# Side-chain swaps in a minibinder against a Weeksellaceae nucleotidyl transferase domain protein

A phenylalanine one place from the end of the target chain is the most distinctive residue of this site, gathering side chains from a helix and two strands of the starting binder around its ring. The target is a polymerase nucleotidyl transferase domain-containing protein from Weeksellaceae, and the binder is a 67-residue minibinder.

Target sequence: MKKRMENSLKEFVDYWKSKDYVLGILLTGSHALGLQNENSDIDIRIIFNNTQQGTLKGIKGKISYFAESIEFVKKRMQQDFIRNMKFEARLFSIGKVLYKKDNTIDELIIIAQKFMTAPFRNIQYNRDVIILRLYSLSVNYKYLAQNESSKLYVYNYMTFMKLALHIYSWFLGYESFIDIKTDLILNNAQYREVNLWQDYPDRTFIELWTNCMEAEYNNEKVENIYNYLQSKMIEIEGKDFEVIREENFF

Starting binder: SYSKEEKKEILEEVKDRLKELAAEDDDDDDDDIELFDLNLLRRKNGERFFFANYTRNGEIFQTLLPA

Here is the predicted structure of the unmutated complex.
């Protein structure tokens, strides 16, 4: 980190740590991992005590920051987990502590680490839920099969391929990931190791799917993906399903 | 179509059932169960089950319970 940038960061940290309601300040993102380049923003998380309500997001120079109470941070970790995600937990597991007021930040990091190791026990083993997920994919499959000459074929092809990746990842219990990180997470072992991503459980699928991201974009590739998913999950042709969520208690 | 009081009673029942499952696996009588999500679901065959997200003594779990 350049000397001028270090001075700006120090001033930023000194300002925020002077507030009695700030419990901690973490450096996150590429700078926390030593993967920064000269154009990287400095990503900062500020953790407030529970007397502060709401959220704060800002940019000061190259410092991009986000702040909220420790209660909201913990809640976000829970909401991520419900949605097959560990985004907040990962951030606190790999972030560098620039300031902590007391052991409360250490306890928060321990919570984050426990989320990182917790397996997803999604309802992906319920037959009707599996069929529902594949049924959604089948709608896109049937459209593509009947519309090879459409002006929007490539758009719908990529929609199908994205959906197939998400459905199969969900079925495998693999953590959800954002689109712009797909290549890094699927194909870069160093990135996975330093960012606490597991190896993808089915490399044969990833090879097949990645080949589908290269031209030509055609129904033979669509069919190969669709058949692969059904061979691993369930055959859906002619099958009924019913998924009823009777109540949510939260 | 559950009242607020009925939901509270069901949450406490589910907590008790999760504590019973945990008691078989350790010698800690002070299991602290905190639910952070609970859904009541029904399969096509009419069977009903809870899908619970919870903590037990700081560890994070998801589980299916018969309703």
């Amino acid at each position: 980190m350049k000397k001028r940038m270090e001075n700006s960061l120090k001033e930023f940290v000194d300002y925020w740590k002077s507030k009695d309601y700030v419990l901690g300040i973490l450096l996150t993102g590429s700078h926390a991992l030593g993967l920064q380049n000269e154009n990287s923003d400095i990503d900062i998380r500020i953790i407030f005590n529970n007397t502060q309500q709401g959220t704060l997001k800002g940019i000061k120079g190259k410092i991009s920051y986000f702040a909220e109470s420790i209660e909201f941070v913990k809640k976000r970790m829970q909401q991520d987990f419900i949605r097959n995600m560990k985004f907040e937990a990962r951030l606190f597991s790999i972030g560098k502590v620039l300031y902590k007021k007391d052991n409360t930040i250490d306890e928060l990091i321990i919570i984050a680490q426990k989320f990182m190791t917790a397996p997803f026990r999604n309802i992906q083993y319920n037959r009707d839920v599996i069929i529902l997920r594949l049924y959604s994919l089948s709608v896109n499959y049937k459209y593509l099969a009947q519309n090879e000459s459409s002006k929007l074929y490539v758009y719908n092809y990529m929609t199908f391929m994205k959906l197939a990746l998400h459905i199969y990842s969900w079925f495998l219990g693999y953590e959800s990931f954002i689109d712009i990180k797909t290549d890094l997470i699927l194909n870069n072992a160093q990135y996975r190791e330093v960012n606490l991503w597991q190896d993808y459980p089915d490399r044969t699928f990833i090879e097949l799917w990645t080949n589908c991201m290269e031209a030509e974009y055609n129904n033979e590739k669509v069919e190969n993906i669709y058949n692969y998913l059904q061979s691993k999950m369930i055959e859906i042709e002619g099958k009924d399903f019913e998924v009823i969520r009777e109540e949510n208690f939260f | 179509s559950y009242s607020k009081e009925e939901k509270k009673e069901i949450l406490e029942e589910v907590k008790d059932r999760l504590k019973e499952l945990a008691a078989e696996d350790d010698d800690d009588d002070d299991d602290d169960i905190e639910l952070f999500d609970l859904n009541l679901l029904r399969r096509k065959n009419g069977e009903r089950f809870f899908f619970a997200n919870y903590t037990r003594n700081g560890e994070i779990f998801q589980t299916l319970l018969p309703a």

All structures and binding effects described here are computed, and none is measured. At the start, the binder's first strand pairs with the backbone of the target's C-terminal strand. Binder residues Lys7, Ile10, Leu11, Leu38, Leu40 and Phe50 surround target Phe249, while binder Phe36, Ile60 and Gln62 cover a second patch around target Phe81. Each step makes one or more swaps in the template, meaning the best design so far, and is judged against it.

Step 1. Predicted binding strength for the N53I+I60W+Q62F variant is far lower than for the template. In the template, binder Ile60 on the third strand lies against target Phe81, Lys114, Phe115 and Ala118. Binder Gln62 hydrogen-bonds to the backbone of target Arg121, and Asn53 on the second strand grazes target Phe81 and Ile82. The variant cannot be placed reliably on the target. Two new aromatic rings may crowd the patch, and phenylalanine cannot make glutamine's hydrogen bond, but no single swap can be blamed. The template stands.

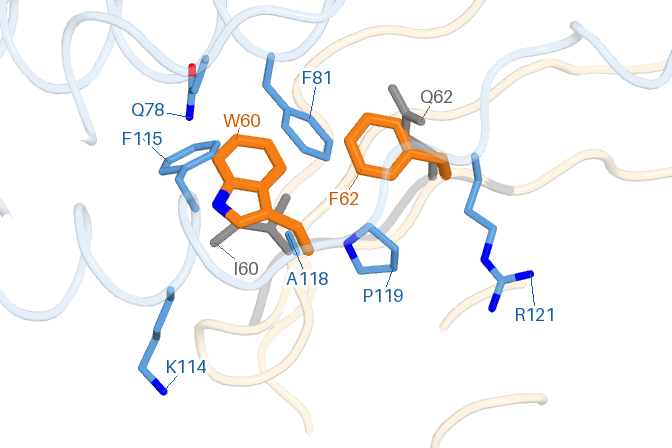
Q62F and I60W, laid onto the template's pose near target Phe81, Phe115 and Arg121, with old side chains gray, new ones orange and target residues blue. Dashes in these pictures mark polar contacts in a single prediction; some don't hold up in repeat predictions, and the text doesn't count them.

Step 2. Following Y2L+I60P+T63E, modelled binding to the target is enhanced. In the binder's N-terminal loop, Leu2 keeps the tyrosine's contact with target Glu247 and also reaches Phe249, a suitable partner for an aliphatic side chain. Pro60 covers the same patch as isoleucine, and Glu63 brushes target Arg121 where threonine had no lasting contact. Target Lys114 loses its salt bridge with binder Glu59 but gains a backbone hydrogen bond with binder Asn57. The benefit cannot be divided among the swaps, and all three enter the template.

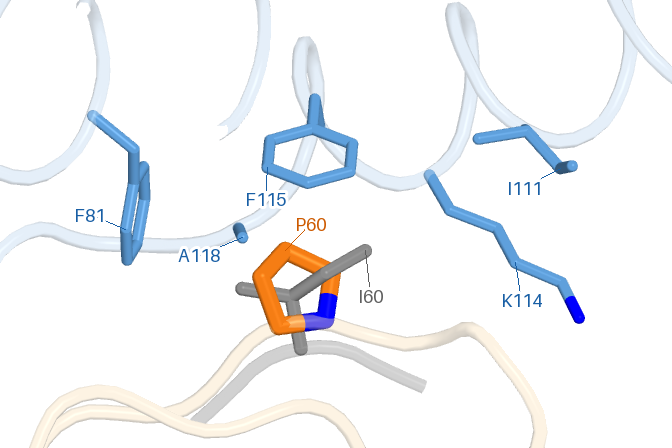
I60P among target Phe81, Lys114, Phe115 and Ala118.

Step 3. In simulations of the complex, the R43V variant is predicted to bind more favorably than the template. Arg43, on the binder's first strand, only skims target Tyr125 and Glu242, whereas valine settles against Asn126 and Asp128. Its binder neighbors Arg42 and Lys44 give up some packing, and Lys44 comes near the like charge of target Arg127. A compact, β-branched residue suits a strand, which together with the closer fit may outweigh those costs. Val43 is carried forward.

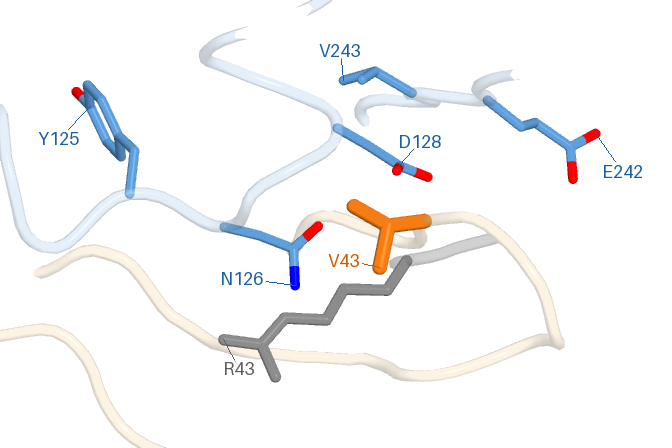
R43V beside target Tyr125, Asn126, Asp128 and Glu242.

Step 4. L41A+K44M+E47L is predicted to disfavor complex formation strongly. On the template's first strand, Leu41 rests on target Arg245 and Lys44 forms a salt bridge with target Asp240, while Glu47 on the second strand lightly touches target Asn126. No dependable pose emerges for the variant. Removing both packing and a charge pair along the paired strand is a plausible cause, although the swaps are not separated. None is kept.

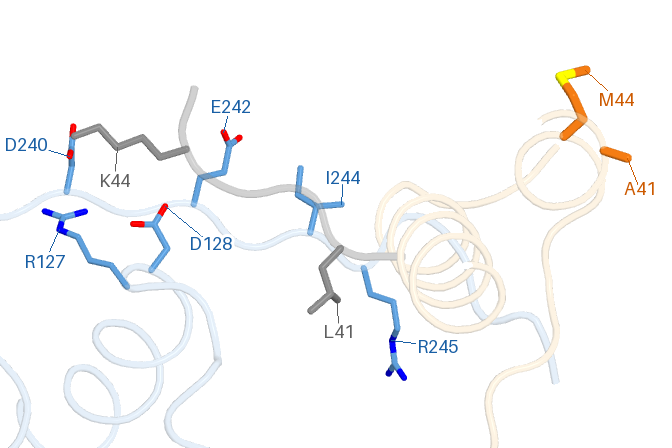
K44M and L41A, laid onto the template's pose near target Asp128, Asp240, Glu242 and Arg245.

Step 5. What F49Y does to this binder is to leave its computed affinity about unchanged. Phe49 on the second strand lies against target Asn126. Tyrosine meets that residue more loosely, and binder Leu64 loses its packing against target Tyr125. The added hydroxyl appears to find no useful partner, and the template retains Phe49.

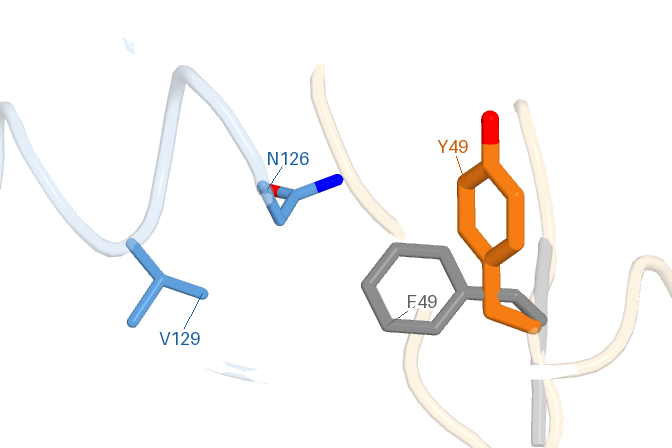
F49Y near target Asn126 and Val129.

Step 6. The binder with L41E is expected to bind the target less avidly than the template. Glutamate replaces leucine's packing against target Arg245 with a salt bridge and hydrogen-bonds to target Tyr125, but it also sits close to the negative charge of target Glu247. Meanwhile, binder Leu2 leaves target Glu247 and Phe249 for Phe250. Repulsion and this rearrangement may cost more than the new polar bonds return, so Leu41 stays.

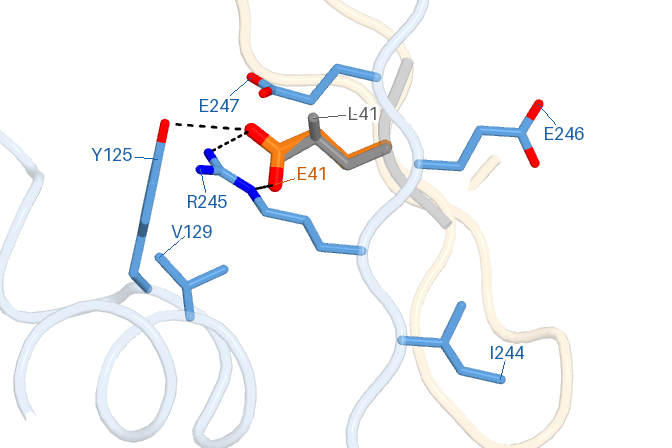
L41E with target Tyr125, Arg245 and Glu247.

Step 7. Modelled binding strength for the P60V variant seems level with the template. Valine contacts target Phe81, Lys114, Phe115 and Ala118 just as proline does, and binder Glu59 recovers its salt bridge with Lys114 without net benefit. This largely nonpolar patch apparently accepts either compact side chain. Pro60 remains.

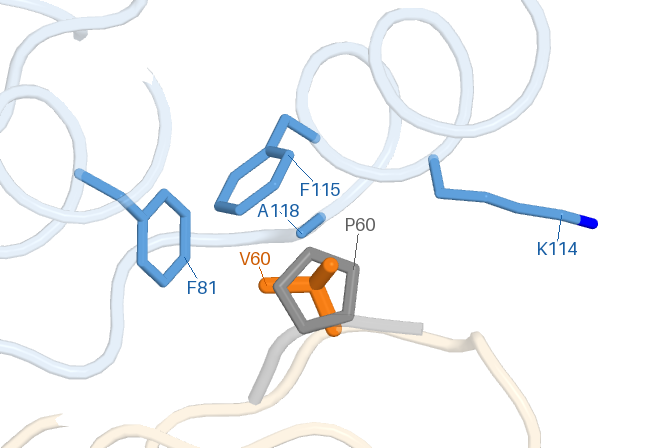
P60V among target Phe81, Lys114, Phe115 and Ala118.

Step 8. Following F51T, predicted binding is enhanced. Neither the template's phenylalanine nor the new threonine holds a steady target contact from this second-strand position. Elsewhere, binder Gln62 gains a hydrogen bond to target Asn84, and binder Lys44 loses its salt bridge with target Asp240. Direct contacts do not explain the gain, though threonine's preference for strands may help the sheet. Thr51 joins the template.

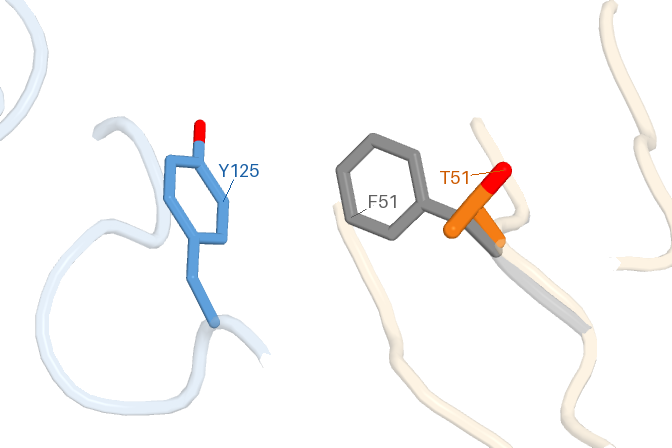
F51T with target Tyr125.

Step 9. In simulations, the I10A variant is predicted to bind far less favorably than the template. Ile10 projects from the binder's helix onto target Phe249, whereas alanine contacts Phe250. Binder Leu2 and Lys7 also pick up Phe250, and Leu2 loses its packing against target Glu247 and Phe249 along with its backbone hydrogen bond to Glu247. The bulk of isoleucine probably helps seat the target's tail, and the swap is dropped.

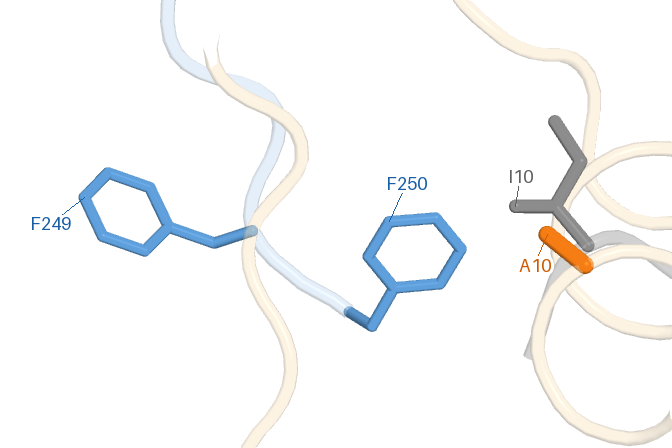
I10A beside target Phe249 and Phe250.

Step 10. L64I likely disfavors complex formation, by a wide computed margin. Leu64 on the third strand only grazes target Tyr125, while isoleucine lies against both Gln124 and Tyr125. Despite this added contact, binder Leu2 releases target Glu247 and Phe249, and binder Lys7 and Ile10 take up Phe250. The loss may stem from that rearrangement, but the local contacts do not show how it arises. Leu64 is retained.

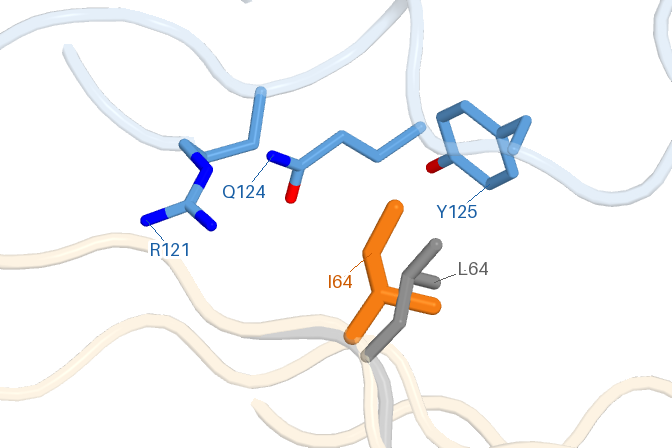
L64I near target Arg121, Gln124 and Tyr125.

Step 11. The effect of L11I on this binder is to keep predicted affinity about where it was. Both isomers reach from the helix to target Phe249 and Phe250, and binder Leu40 regains a contact with Phe249. The two rings seem to accept either branching pattern when the nonpolar volume is preserved. The template keeps Leu11.

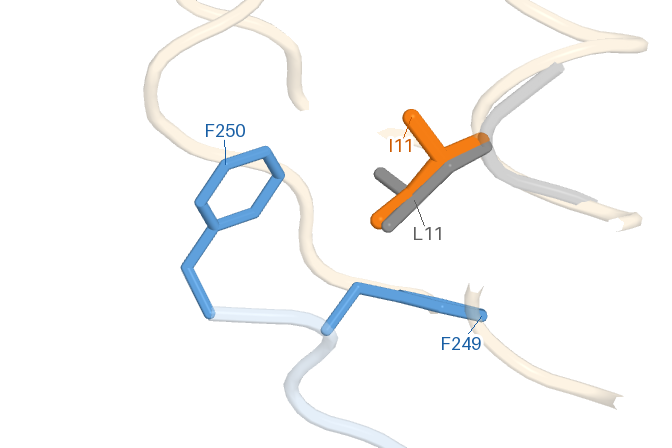
L11I beside target Phe249 and Phe250.

Step 12. The binder with F61R is expected to bind about as avidly as the template. At this third-strand position, phenylalanine and arginine alike make only glancing contact with target Phe81. Target Lys114 exchanges its hydrogen bond with binder Asn57 for packing with binder Glu59. Tolerance of so different a side chain suggests a peripheral position, and the swap is not adopted.

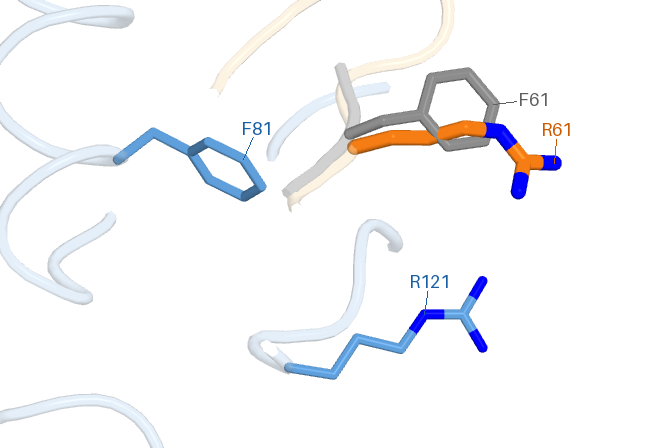
F61R near target Phe81 and Arg121.

Step 13. Computed binding strength for the L64Q variant is far lower than for the template. Where leucine skims target Tyr125, glutamine brushes Arg121, Ile123, Tyr125 and Asn126 without engaging any firmly. Binder Leu2 again leaves target Glu247 and Phe249, here for Phe250. The resemblance to L64I suggests an indirect effect that polarity alone cannot explain. The template is unchanged.

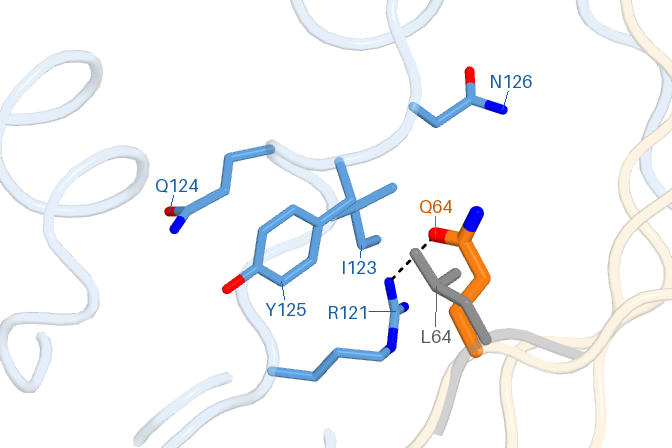
L64Q with target Arg121, Ile123, Tyr125 and Asn126.

Step 14. Following V43R, predicted binding is reduced. Restoring arginine trades valine's packing against target Asp128 for a faint contact with Asn126. Binder Lys44 recovers its salt bridge with target Asp240 but loses its backbone hydrogen bond to Asp128, and binder Arg42 loses a salt bridge with target Glu242. The reversal agrees with step 3 and supports the inference that valine fits better here. Val43 stays.

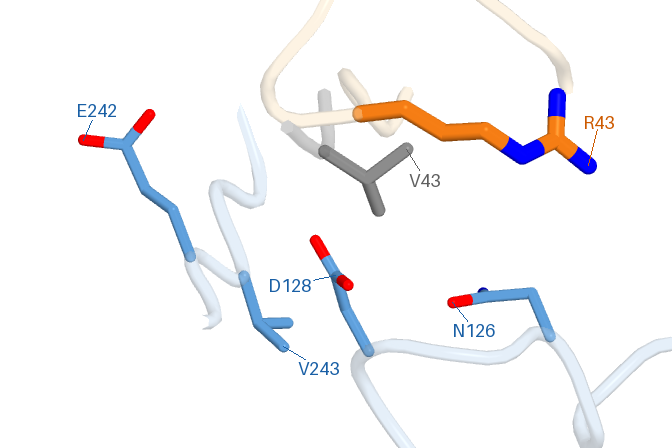
V43R beside target Asn126, Asp128 and Glu242.

Step 15. In simulations of the complex, the L40R+K44N+E47L variant is computed to bind far less favorably than the template. Binder Leu40 pairs through its backbone with target Glu246 and Glu247, and Lys44 does so with target Glu242, while Glu47 has no stable target contact. The variant yields no trustworthy pose, so its contacts are unknown. The swaps may disturb the strand pairing, but this step shares both E47L and the loss of Lys44 with step 4, and the cause is unresolved. All three are discarded.

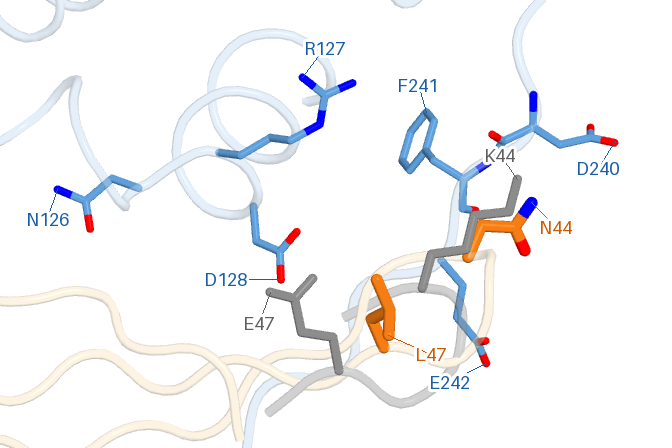
K44N and E47L, laid onto the template's pose near target Asn126, Asp128, Asp240 and Glu242.

Step 16. L64S is predicted to disfavor complex formation heavily. Serine gives up leucine's light touch on target Tyr125 and finds no steady replacement. Once more, binder Leu2 loses target Glu247 and Phe249, and it joins binder Ile10 against Phe250. So small a local change hardly explains the result, which may again reflect how the target's tail is held. Leu64 remains.

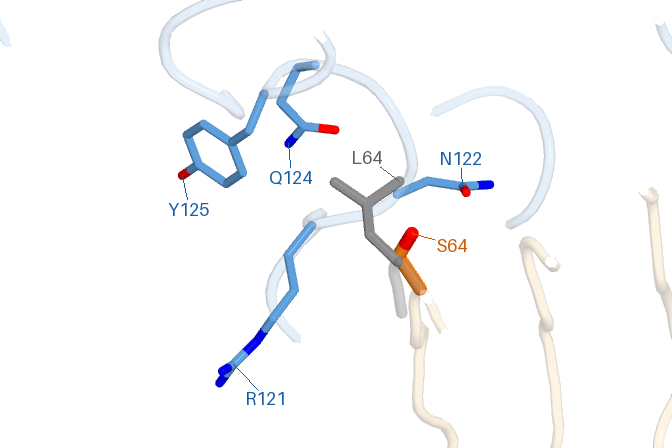
L64S near target Arg121, Asn122, Gln124 and Tyr125.

Step 17. What N53S does to this binder is to lower its modelled affinity sharply. Asn53 on the second strand rests against target Ile82, which the shorter serine scarcely reaches. The pose shifts, and binder Leu2 moves from target Glu247 and Phe249 to Asn248. Asparagine may act as a spacer that positions the binder's sheet against the target helix, and it is kept.

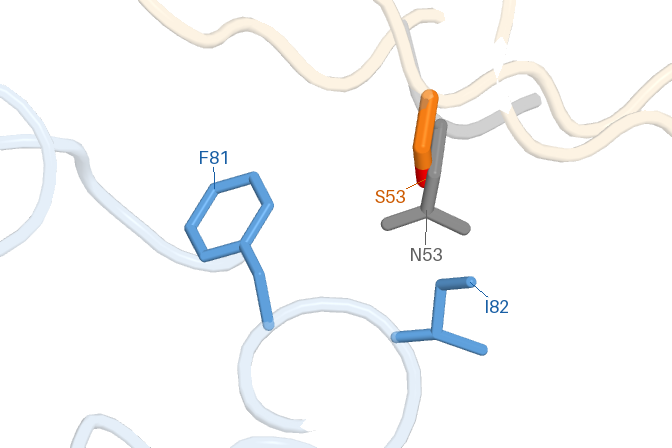
N53S beside target Phe81 and Ile82.

Step 18. The binder with L64A is expected to bind about as avidly as the template. Alanine exchanges a marginal contact with target Tyr125 for one with Ile123, and binder Leu2 keeps its hold on target Glu247 and Phe249. Leucine's bulk therefore seems dispensable. The local contacts do not explain why alanine is tolerated when isoleucine, glutamine and serine are not. The template stays as it is.

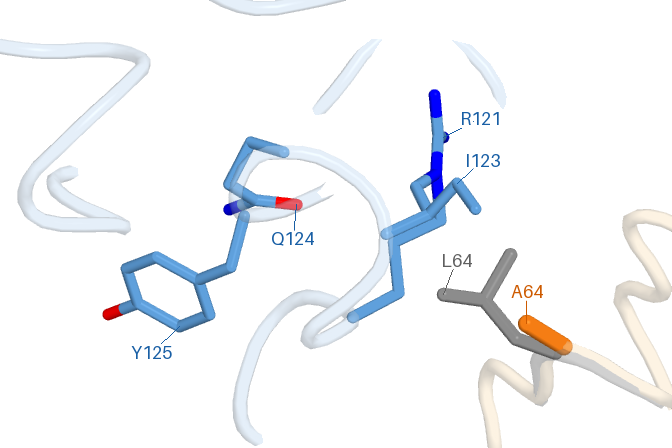
L64A near target Arg121, Ile123, Gln124 and Tyr125.

The best design overall is the template reached at step 8, which carries Y2L+R43V+F51T+I60P+T63E. It is predicted to bind far better than the starting binder, and its interface is modelled with confidence.

Final binder: SLSKEEKKEILEEVKDRLKELAAEDDDDDDDDIELFDLNLLRVKNGERFFTANYTRNGEPFQELLPA

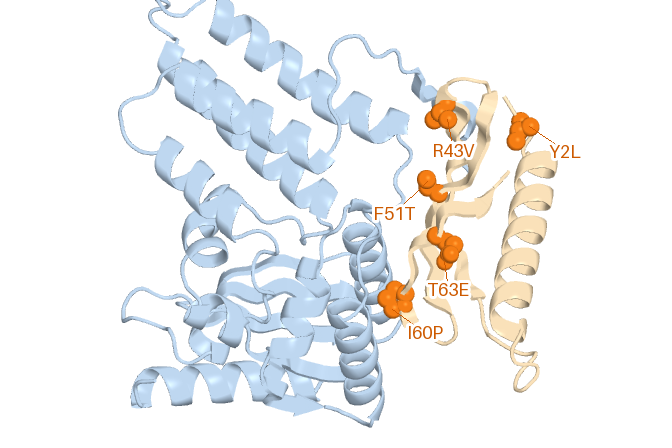
The whole final complex, with the target pale blue, the binder pale orange and the side chains that differ from the start as orange spheres.

The predictions favor a binder whose first strand pairs with the target from Glu242 to Phe249, through the backbones of Leu38, Leu40, Arg42 and Lys44. Along that strand they prefer leucine to glutamate at position 41, against target Arg245, and valine to arginine at 43, against target Asp128. Binder Arg42 and Arg48 supply positive charge opposite target Glu246, although neither is tested by a swap.

Around target Phe249 and Phe250, the predictions favor substantial nonpolar side chains: isoleucine at binder position 10, leucine or isoleucine at 11, and a Leu2 that stays on target Glu247 and Phe249. At the patch around target Phe81 and Ile82, they favor compact proline or valine at binder position 60 and asparagine at 53, with Phe36 providing packing and Gln62 hydrogen bonds. Threonine is preferred to phenylalanine at 51, while positions 49 and 61 tolerate the swaps tried.

The predictions count against shrinking binder Ile10 or Asn53, placing isoleucine, glutamine or serine at 64, and the combined swaps that put aromatic rings at 60 and 62 or replace Lys44 together with a first-strand leucine. The most consistent warning sign is binder Leu2 slipping off target Glu247 and Phe249, which accompanies weaker predicted binding even when the swapped residue itself gains contacts.